Scientist: The target is a polysaccharide lyase family 7 protein from Enterobacterales, with this sequence: MLNLNTWNLFTLPLNGGAAETAPDDLRLLAAVGDEARNDYLRGVSAIGNLIFWACDNPNYTDHKADLPALGAFLKHTADMARAAEFMAGHLDSLADSAGESANGKA

The starting design is this 78-residue minibinder: RSLRELGRLIGKFMSSSSPEEAERVKERIDELLDEILEEGEVSPEEIEDALYIALFIAEKSGNEDAVEVIEDLLERVQ

In silico complex, binder last:
């Protein structure tokens, strides 16, 4: 059984396994991609809000260590959101193609 | 939104059953890329990253026509 998760969202197309996957599963995996993209962006927004309040706290003094780490994390997270968005579209098209082949359509 | 459609059209190109369909899809991809670049919501660097994912998939699949199309798209954004 195909696990509908972020791991398979990327590895399935890269390993050629999408051709052996049912159209409904490909569409569900595309929905995982849409959800992941949205969750990544919501998380970035929430972290920005937390940073705003942390900087208002005079007891917070770890800026020099935390900001570079957060910058790297946020960059990678945004990159993953874009990749998930692209892959969701890609998987939907593969599901369309697989469904057409199964039905014998042109 | 725009990257989702780009992924969909590239997947459709790779799945095309005829040269006529492939050419129509390629025209749609070119038009979409023009729109994305004009809108400016997605930077050329971000488009380039998505295209490298597509390139890896096309190369792994042995789809030489898709590789050529994606490489041409990369030249437009690099």
């Amino acid at each position: 059984m195909l696990n509908l998760n972020t791991w398979n969202l990327f590895t399935l197309p890269l390993n050629g396994g999408a051709a052996e996957t049912a159209p409904d599963d490909l569409r569900l995996l595309a929905a995982v991609g849409d959800e992941a993209r949205n969750d990544y962006l919501r998380g970035v927004s929430a972290i920005g809000n937390l940073i705003f309040w942390a900087c208002d706290n005079p007891n917070y003094t770890d800026h020099k260590a935390d900001l570079p780490a957060l910058g790297a994390f946020l960059k990678h997270t945004a990159d993953m959101a874009r990749a998930a968005e692209f892959m969701a579209g890609h998987l939907d098209s593969l599901a369309d193609s697989a469904g057409e082949s199964a039905n014998g359509k042109a | 939104r725009s990257l989702r459609e780009l992924g969909r059209l590239i997947g459709k190109f790779m799945s095309s059953s005829s040269p006529e369909e492939a050419e129509r899809v390629k025209e749609r991809i070119d038009e979409l890329l023009d729109e994305i670049l004009e809108e400016g919501e997605v930077s050329p660097e971000e488009i380039e990253d998505a295209l490298y994912i597509a390139l890896f998939i096309a190369e792994k699949s042995g789809n030489e026509d898709a590789v050529e199309v994606i490489e041409d798209l990369l030249e437009r954004v690099q």

How does it sit on the target?

Colleague: Every structure and outcome here is computed, not measured, with each substitution judged from a predicted complex. The binder lays two helices against a mostly helical site. On helix 1, L3 rests against target R82 and E85, R4 forms salt bridges with target D34 and D92, and G7 and R8 make backbone hydrogen bonds with target H90 and S93. Binder I10, along with A50, I53 and A54 on helix 3, surrounds target F86. Also on helix 3, E46 pairs with target R82, while F56 and I57 cover target L14.

Scientist: Does L3->A make a stronger binder, a weaker one, or no difference?

Colleague: A weaker one, by prediction. The leucine lies against target R82 and E85, whereas with alanine the binder cannot be placed with confidence. A methyl group is probably too short to cover the hydrocarbon stems of those charged side chains. L3 stays.

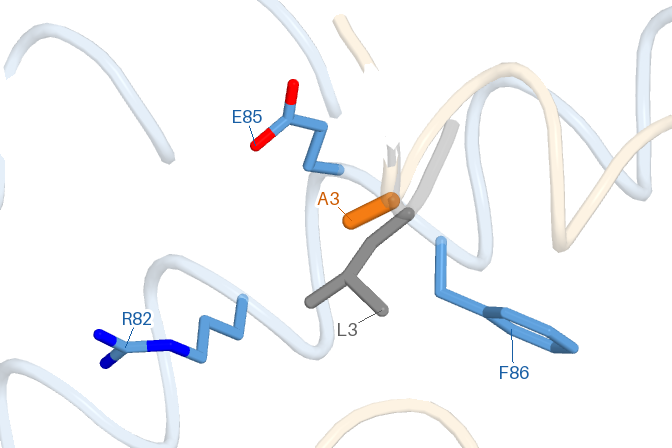
L3->A near target R82, E85 and F86, with the old side chain gray, the new one orange and target residues blue. Here and below, any dashes link polar atoms that lie close in one sampled model; some don't hold up in repeat predictions, and the text doesn't count them.

Scientist: Would the I57->L variant be preferred over the running best, still the starting design?

Colleague: Yes, it is predicted to bind better. Isoleucine touches target L14 and M87, and leucine keeps both while adding P13 and H90. Leucine branches one carbon farther from the backbone, which seems to spread the same bulk over more of this largely nonpolar patch. This variant becomes the running best.

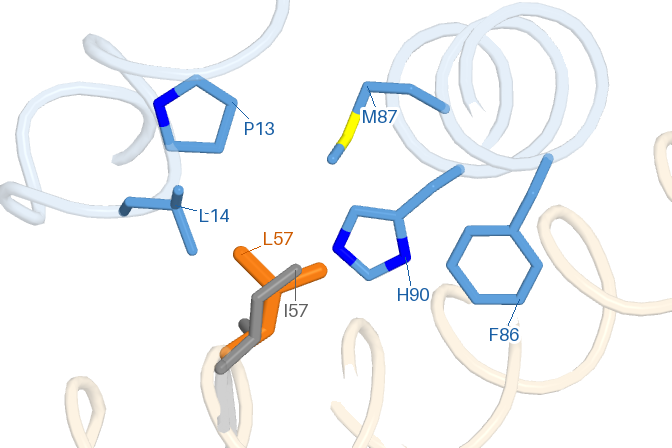
I57->L among target P13, L14, F86, M87 and H90.

Scientist: What affinity change is expected for K60->Q?

Colleague: None to speak of is predicted. This helix 3 position only grazes target L14, with either lysine or glutamine, so removing the charge appears to matter little. The running best keeps K60.

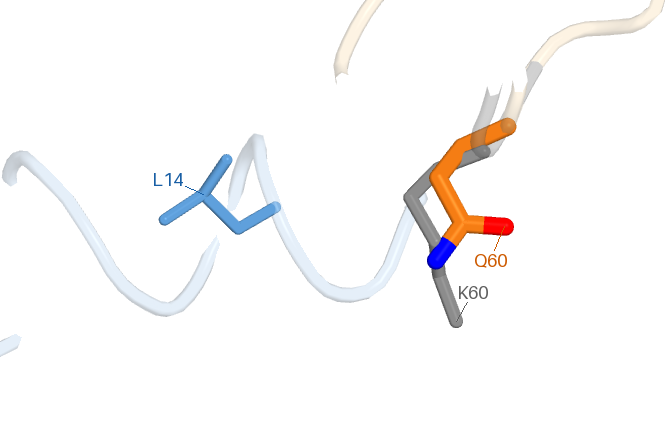
K60->Q beside target L14.

Scientist: What is the verdict on A50->M?

Colleague: Detrimental, in the prediction. Alanine touches only target F86, and methionine reaches R82 and A83 as well, so the contacts alone do not explain the loss. Perhaps the long, flexible chain is costly to hold in place. It is not kept.

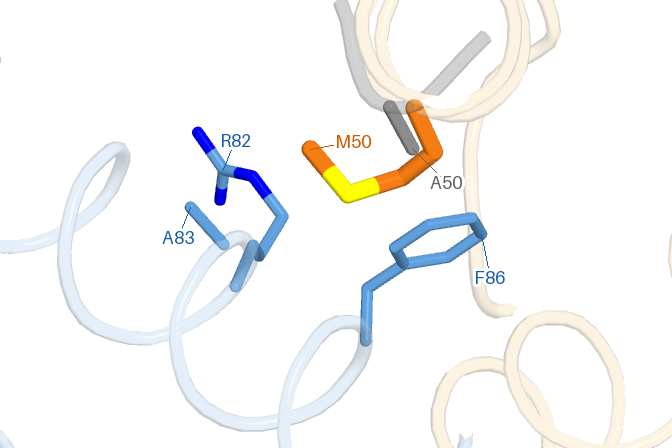
A50->M with target R82, A83 and F86.

Scientist: Take K60->Q together with I70->V. Stronger, weaker or unchanged?

Colleague: Stronger, as modelled. Where the lysine only brushes target L14, the glutamine now hydrogen-bonds to its backbone, and binder M14 comes to rest on target H90. Position 70, on helix 4, makes no lasting target contact as either residue. Since K60->Q alone is neutral, the smaller valine may subtly shift how the binder's helices settle, but I70->V is not tested alone. The credit belongs to the pair, and both join the running best.

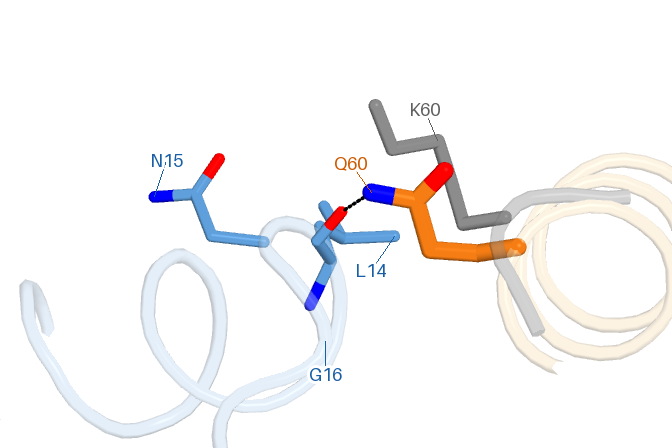
K60->Q near target L14, N15 and G16.

Scientist: Is the I10->M variant preferable to the running best?

Colleague: No, the running best is predicted to bind better. Both side chains touch target F86. Elsewhere, binder R8 gains a salt bridge with target D96 and Q60 settles against target L14, but G7 loses its backbone hydrogen bond to target H90. That may reflect a less favorable seating of helix 1, though the mixed changes leave the cause uncertain. I10 stays.

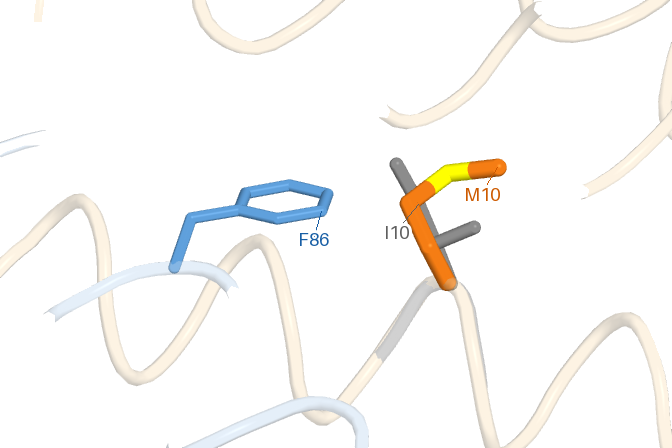
I10->M beside target F86.

Scientist: How is affinity expected to change with R4->K?

Colleague: It is predicted to decrease. Arginine bridges both target D34 and D92 while lying along E85, A88 and G89. Lysine keeps the D34 bridge and most of the rest, but loses D92 and A88. Arginine's broad guanidinium group can serve two carboxylates here, which lysine's single amino group apparently cannot. R4 stays.

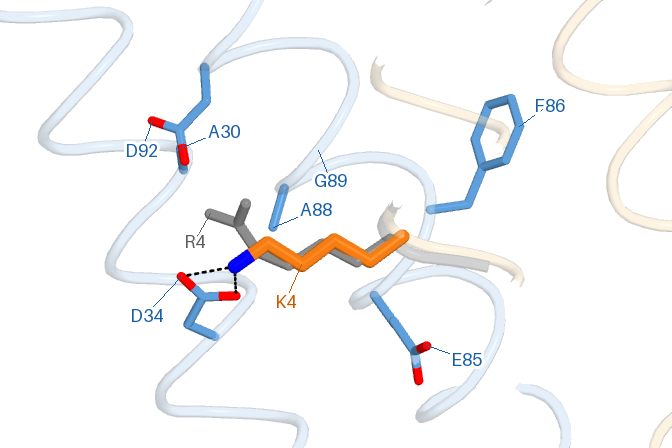
R4->K among target residues including D34, E85, A88, G89 and D92.

Scientist: And the verdict on A50->I?

Colleague: Beneficial, by prediction. Isoleucine extends alanine's contact with target F86 to R82 and A83. Methionine reaches the same residues in an earlier background and fares worse, so shape is the likely difference: a compact, branched side chain may fill this space with less strain or loss of freedom. The running best now carries A50->I, I57->L, K60->Q and I70->V.

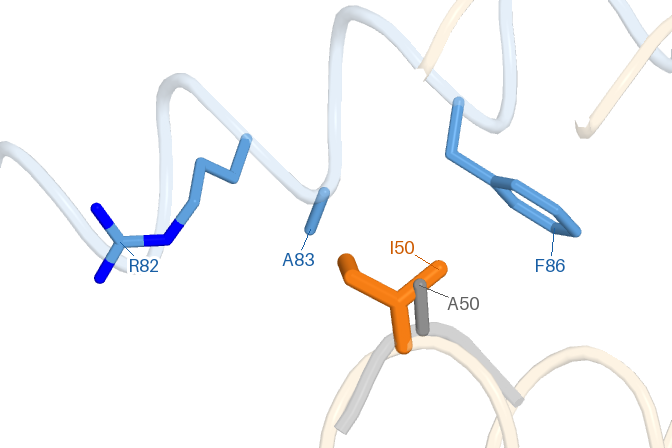
A50->I with target R82, A83 and F86.

Scientist: Where does I10->L fall: stronger, weaker or no change?

Colleague: Essentially no change is predicted. The side chain trades target F86 for H90, while binder L57 picks up F86 and binder S15 gains a hydrogen bond to target S97. The rearrangement seems to break even, and I10 is retained.

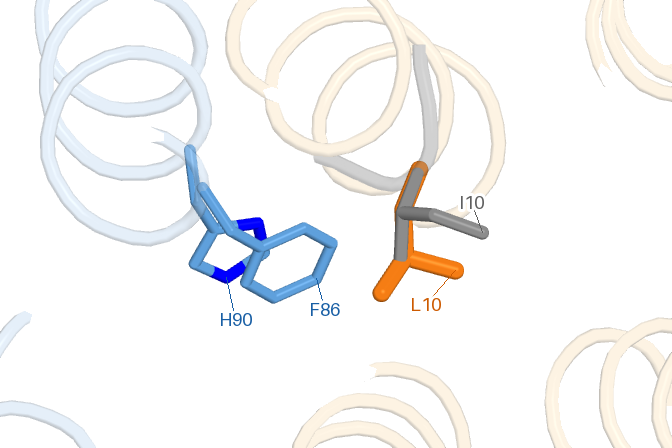
I10->L near target F86 and H90.

Scientist: Would I53->L be favored over the running best?

Colleague: No, neither is predicted to bind better. Isoleucine touches target F86, and leucine adds target L14 and M87. Binder Q60 also gains contact with target L14 and G16, but F56 comes away from L14. The binder may simply be sharing out the same surface differently. I53 stays.

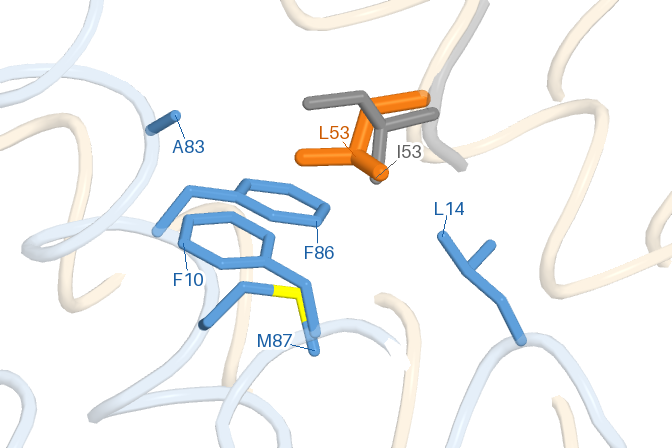
I53->L among target F10, L14, A83, F86 and M87.

Scientist: What should R8->N do to affinity?

Colleague: A large decrease is predicted. Arginine lies across target G89 and S93, with a backbone hydrogen bond to S93, and the asparagine variant has no reliable placement on the target. Asparagine is short and a poor helix former, so it may both uncover that surface and unsettle helix 1. R8 stays.

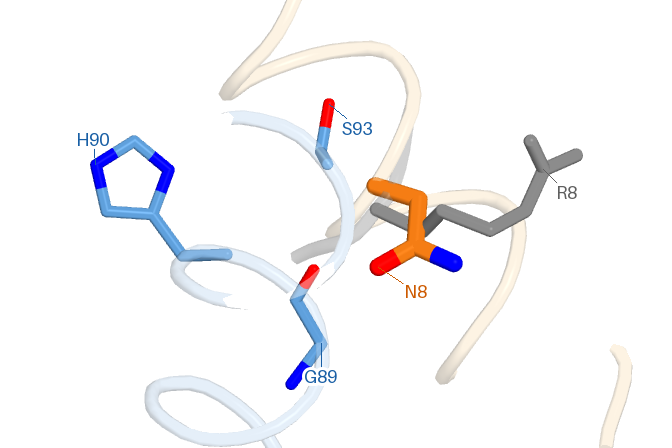
R8->N near target G89, H90 and S93.

Scientist: How do you judge F56->Y?

Colleague: Neutral, as modelled. Either ring rests on target L14, and the added hydroxyl finds no partner on the target, so it seems tolerated without contributing. The running best keeps F56.

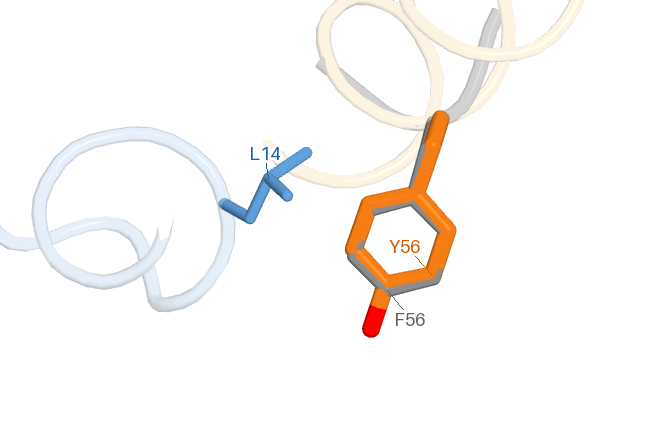
F56->Y beside target L14.

Scientist: Is L3->F with A54->S stronger, weaker or the same?

Colleague: Weaker, the prediction says. Phenylalanine keeps leucine's contacts with target R82 and E85, but serine only skims target F86, which alanine sits against. Binder L57 gains contact with F86, and E46 moves close to the like-charged target D79. A polar hydroxyl beside the F86 ring could be the cost, as could the bulkier residue 3; this variant cannot separate them. Neither is kept.

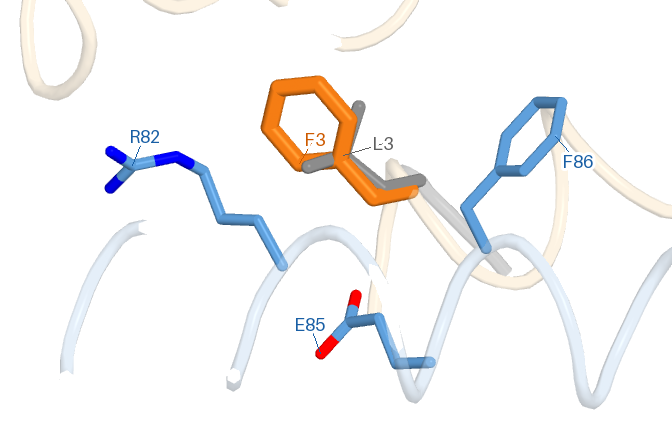
L3->F near target R82, E85 and F86.

Scientist: Would you choose the E46->W variant over the running best?

Colleague: No, the running best is predicted to bind far better. Tryptophan touches target D79, R82 and A83 and hydrogen-bonds to D79, but gives up glutamate's salt bridge with R82. Binder L3 and R4 also lose their backbone hydrogen bonds to target E85. Binder D49 no longer sits near the like-charged D79, yet that relief evidently does not make up for the lost charge pair and the apparent disturbance of helix 1. E46 stays.

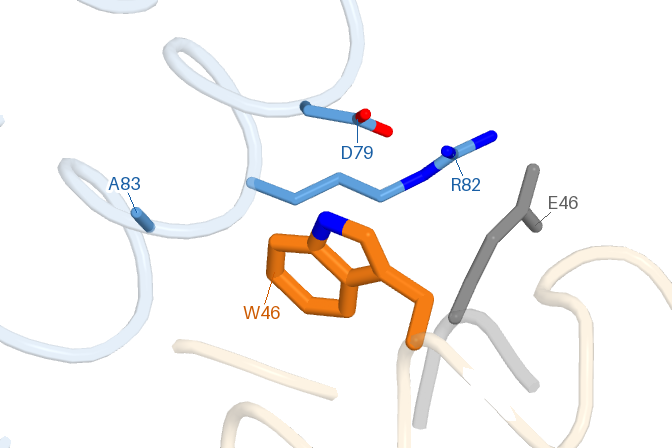
E46->W with target D79, R82 and A83.

Scientist: What affinity change is expected for S2->A with R4->N?

Colleague: A large drop, by prediction. The serine has only a glancing contact with target E85, whereas the arginine bridges target D34 and D92, and the variant yields no trustworthy binding arrangement. Short, neutral asparagine cannot form those salt bridges, which fits the loss with lysine, although S2->A may contribute too. Both are dropped.

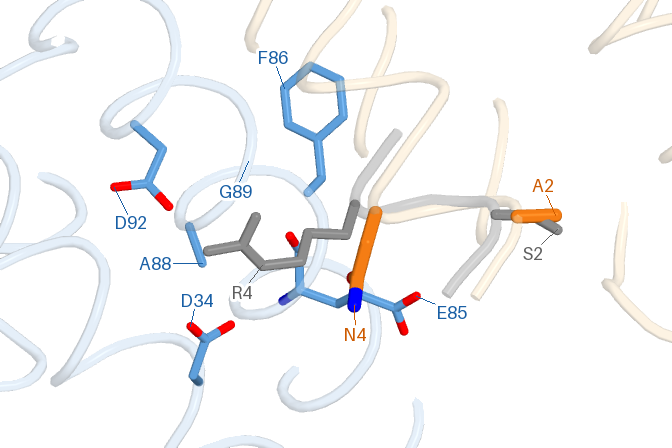
R4->N and S2->A, laid onto the earlier design's pose, near target D34, E85, G89 and D92.

Scientist: Your verdict on E46->Y with I53->V?

Colleague: Strongly detrimental, as modelled. Tyrosine touches target D79 and R82 and hydrogen-bonds to the D79 backbone, but the R82 salt bridge is gone. Valine, shorter than isoleucine, only brushes target L14, F86 and M87. Binder E41 and V42 now meet target R82, while I50 loses it and R1 loses its backbone hydrogen bond to target E85. The result echoes tryptophan at 46, but looser coverage of F86 could share the blame. Neither is carried forward.

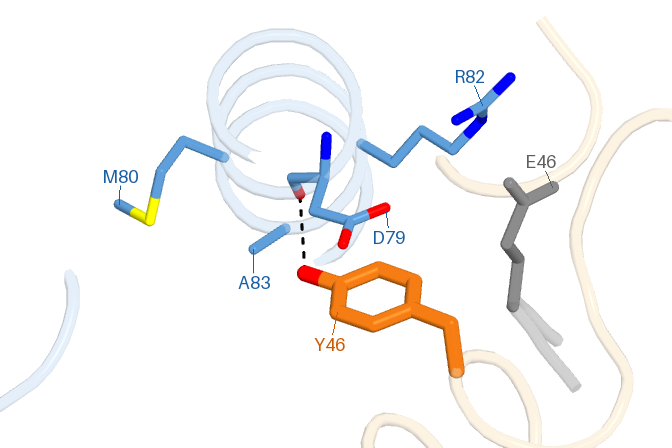
E46->Y near target D79, M80, R82 and A83.

Scientist: Does R8->W with E46->D bind more strongly, more weakly or about the same?

Colleague: About the same, by prediction. Tryptophan keeps arginine's contacts with target G89 and S93, adds D92 and hydrogen-bonds to target D96. Aspartate preserves the salt bridge with target R82, though it takes binder D49's place close to the like-charged D79. This suggests that position 8 needs reach more than charge and that 46 accepts either acid, but opposing effects could be cancelling. The running best is unchanged.

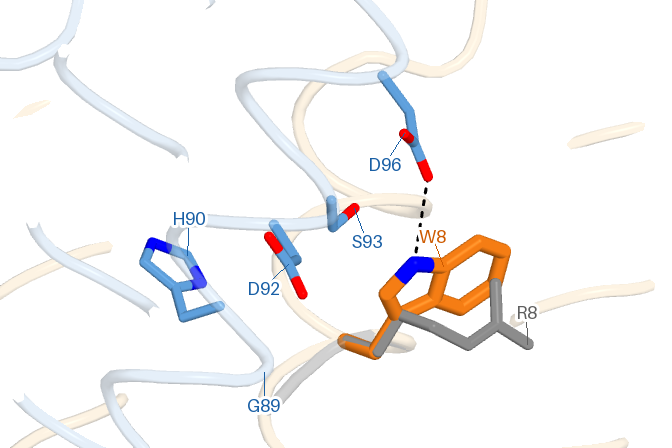
R8->W among target G89, H90, D92, S93 and D96.

Scientist: Which design comes out best overall?

Colleague: The one with A50->I, I57->L, K60->Q and I70->V. It is predicted to bind far better than the start, with a confidently modelled interface. Its sequence is: RSLRELGRLIGKFMSSSSPEEAERVKERIDELLDEILEEGEVSPEEIEDILYIALFLAEQSGNEDAVEVVEDLLERVQ

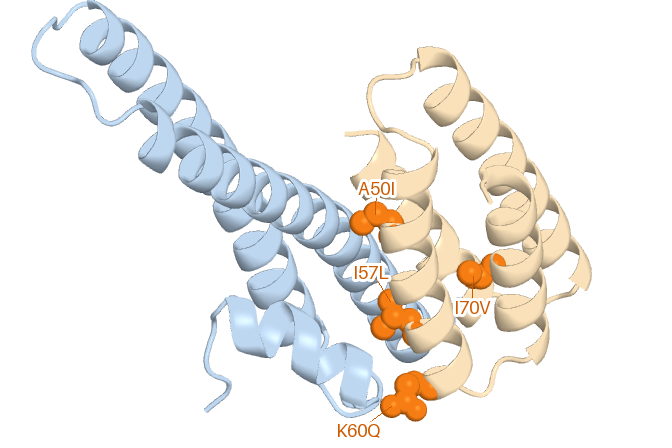
The whole final complex, with the target pale blue, the binder pale orange and the side chains that differ from the start as orange spheres.

Scientist: So what does this target want from a binder?

Colleague: The predictions favor a close nonpolar fit around target F86 and L14, flanked by matched charges. On binder helix 3, that means isoleucine at 50, leucine at 57, isoleucine or leucine at 53, and phenylalanine or tyrosine at 56. Alanine at 54 is the safer choice, and glutamine at 60 is favored in company with valine at 70. An acid at 46 pairs with target R82.

On helix 1, they favor leucine at 3, arginine at 4 to span target D34 and D92, a long side chain at 8 over target G89 and S93, and isoleucine or leucine at 10. They argue against short side chains at 3, 4 and 8, even lysine at 4, methionine at 10 or 50, and aromatic rings in place of the acid at 46. Touching more of the target is not enough in these predictions; shape and charge have to suit the site.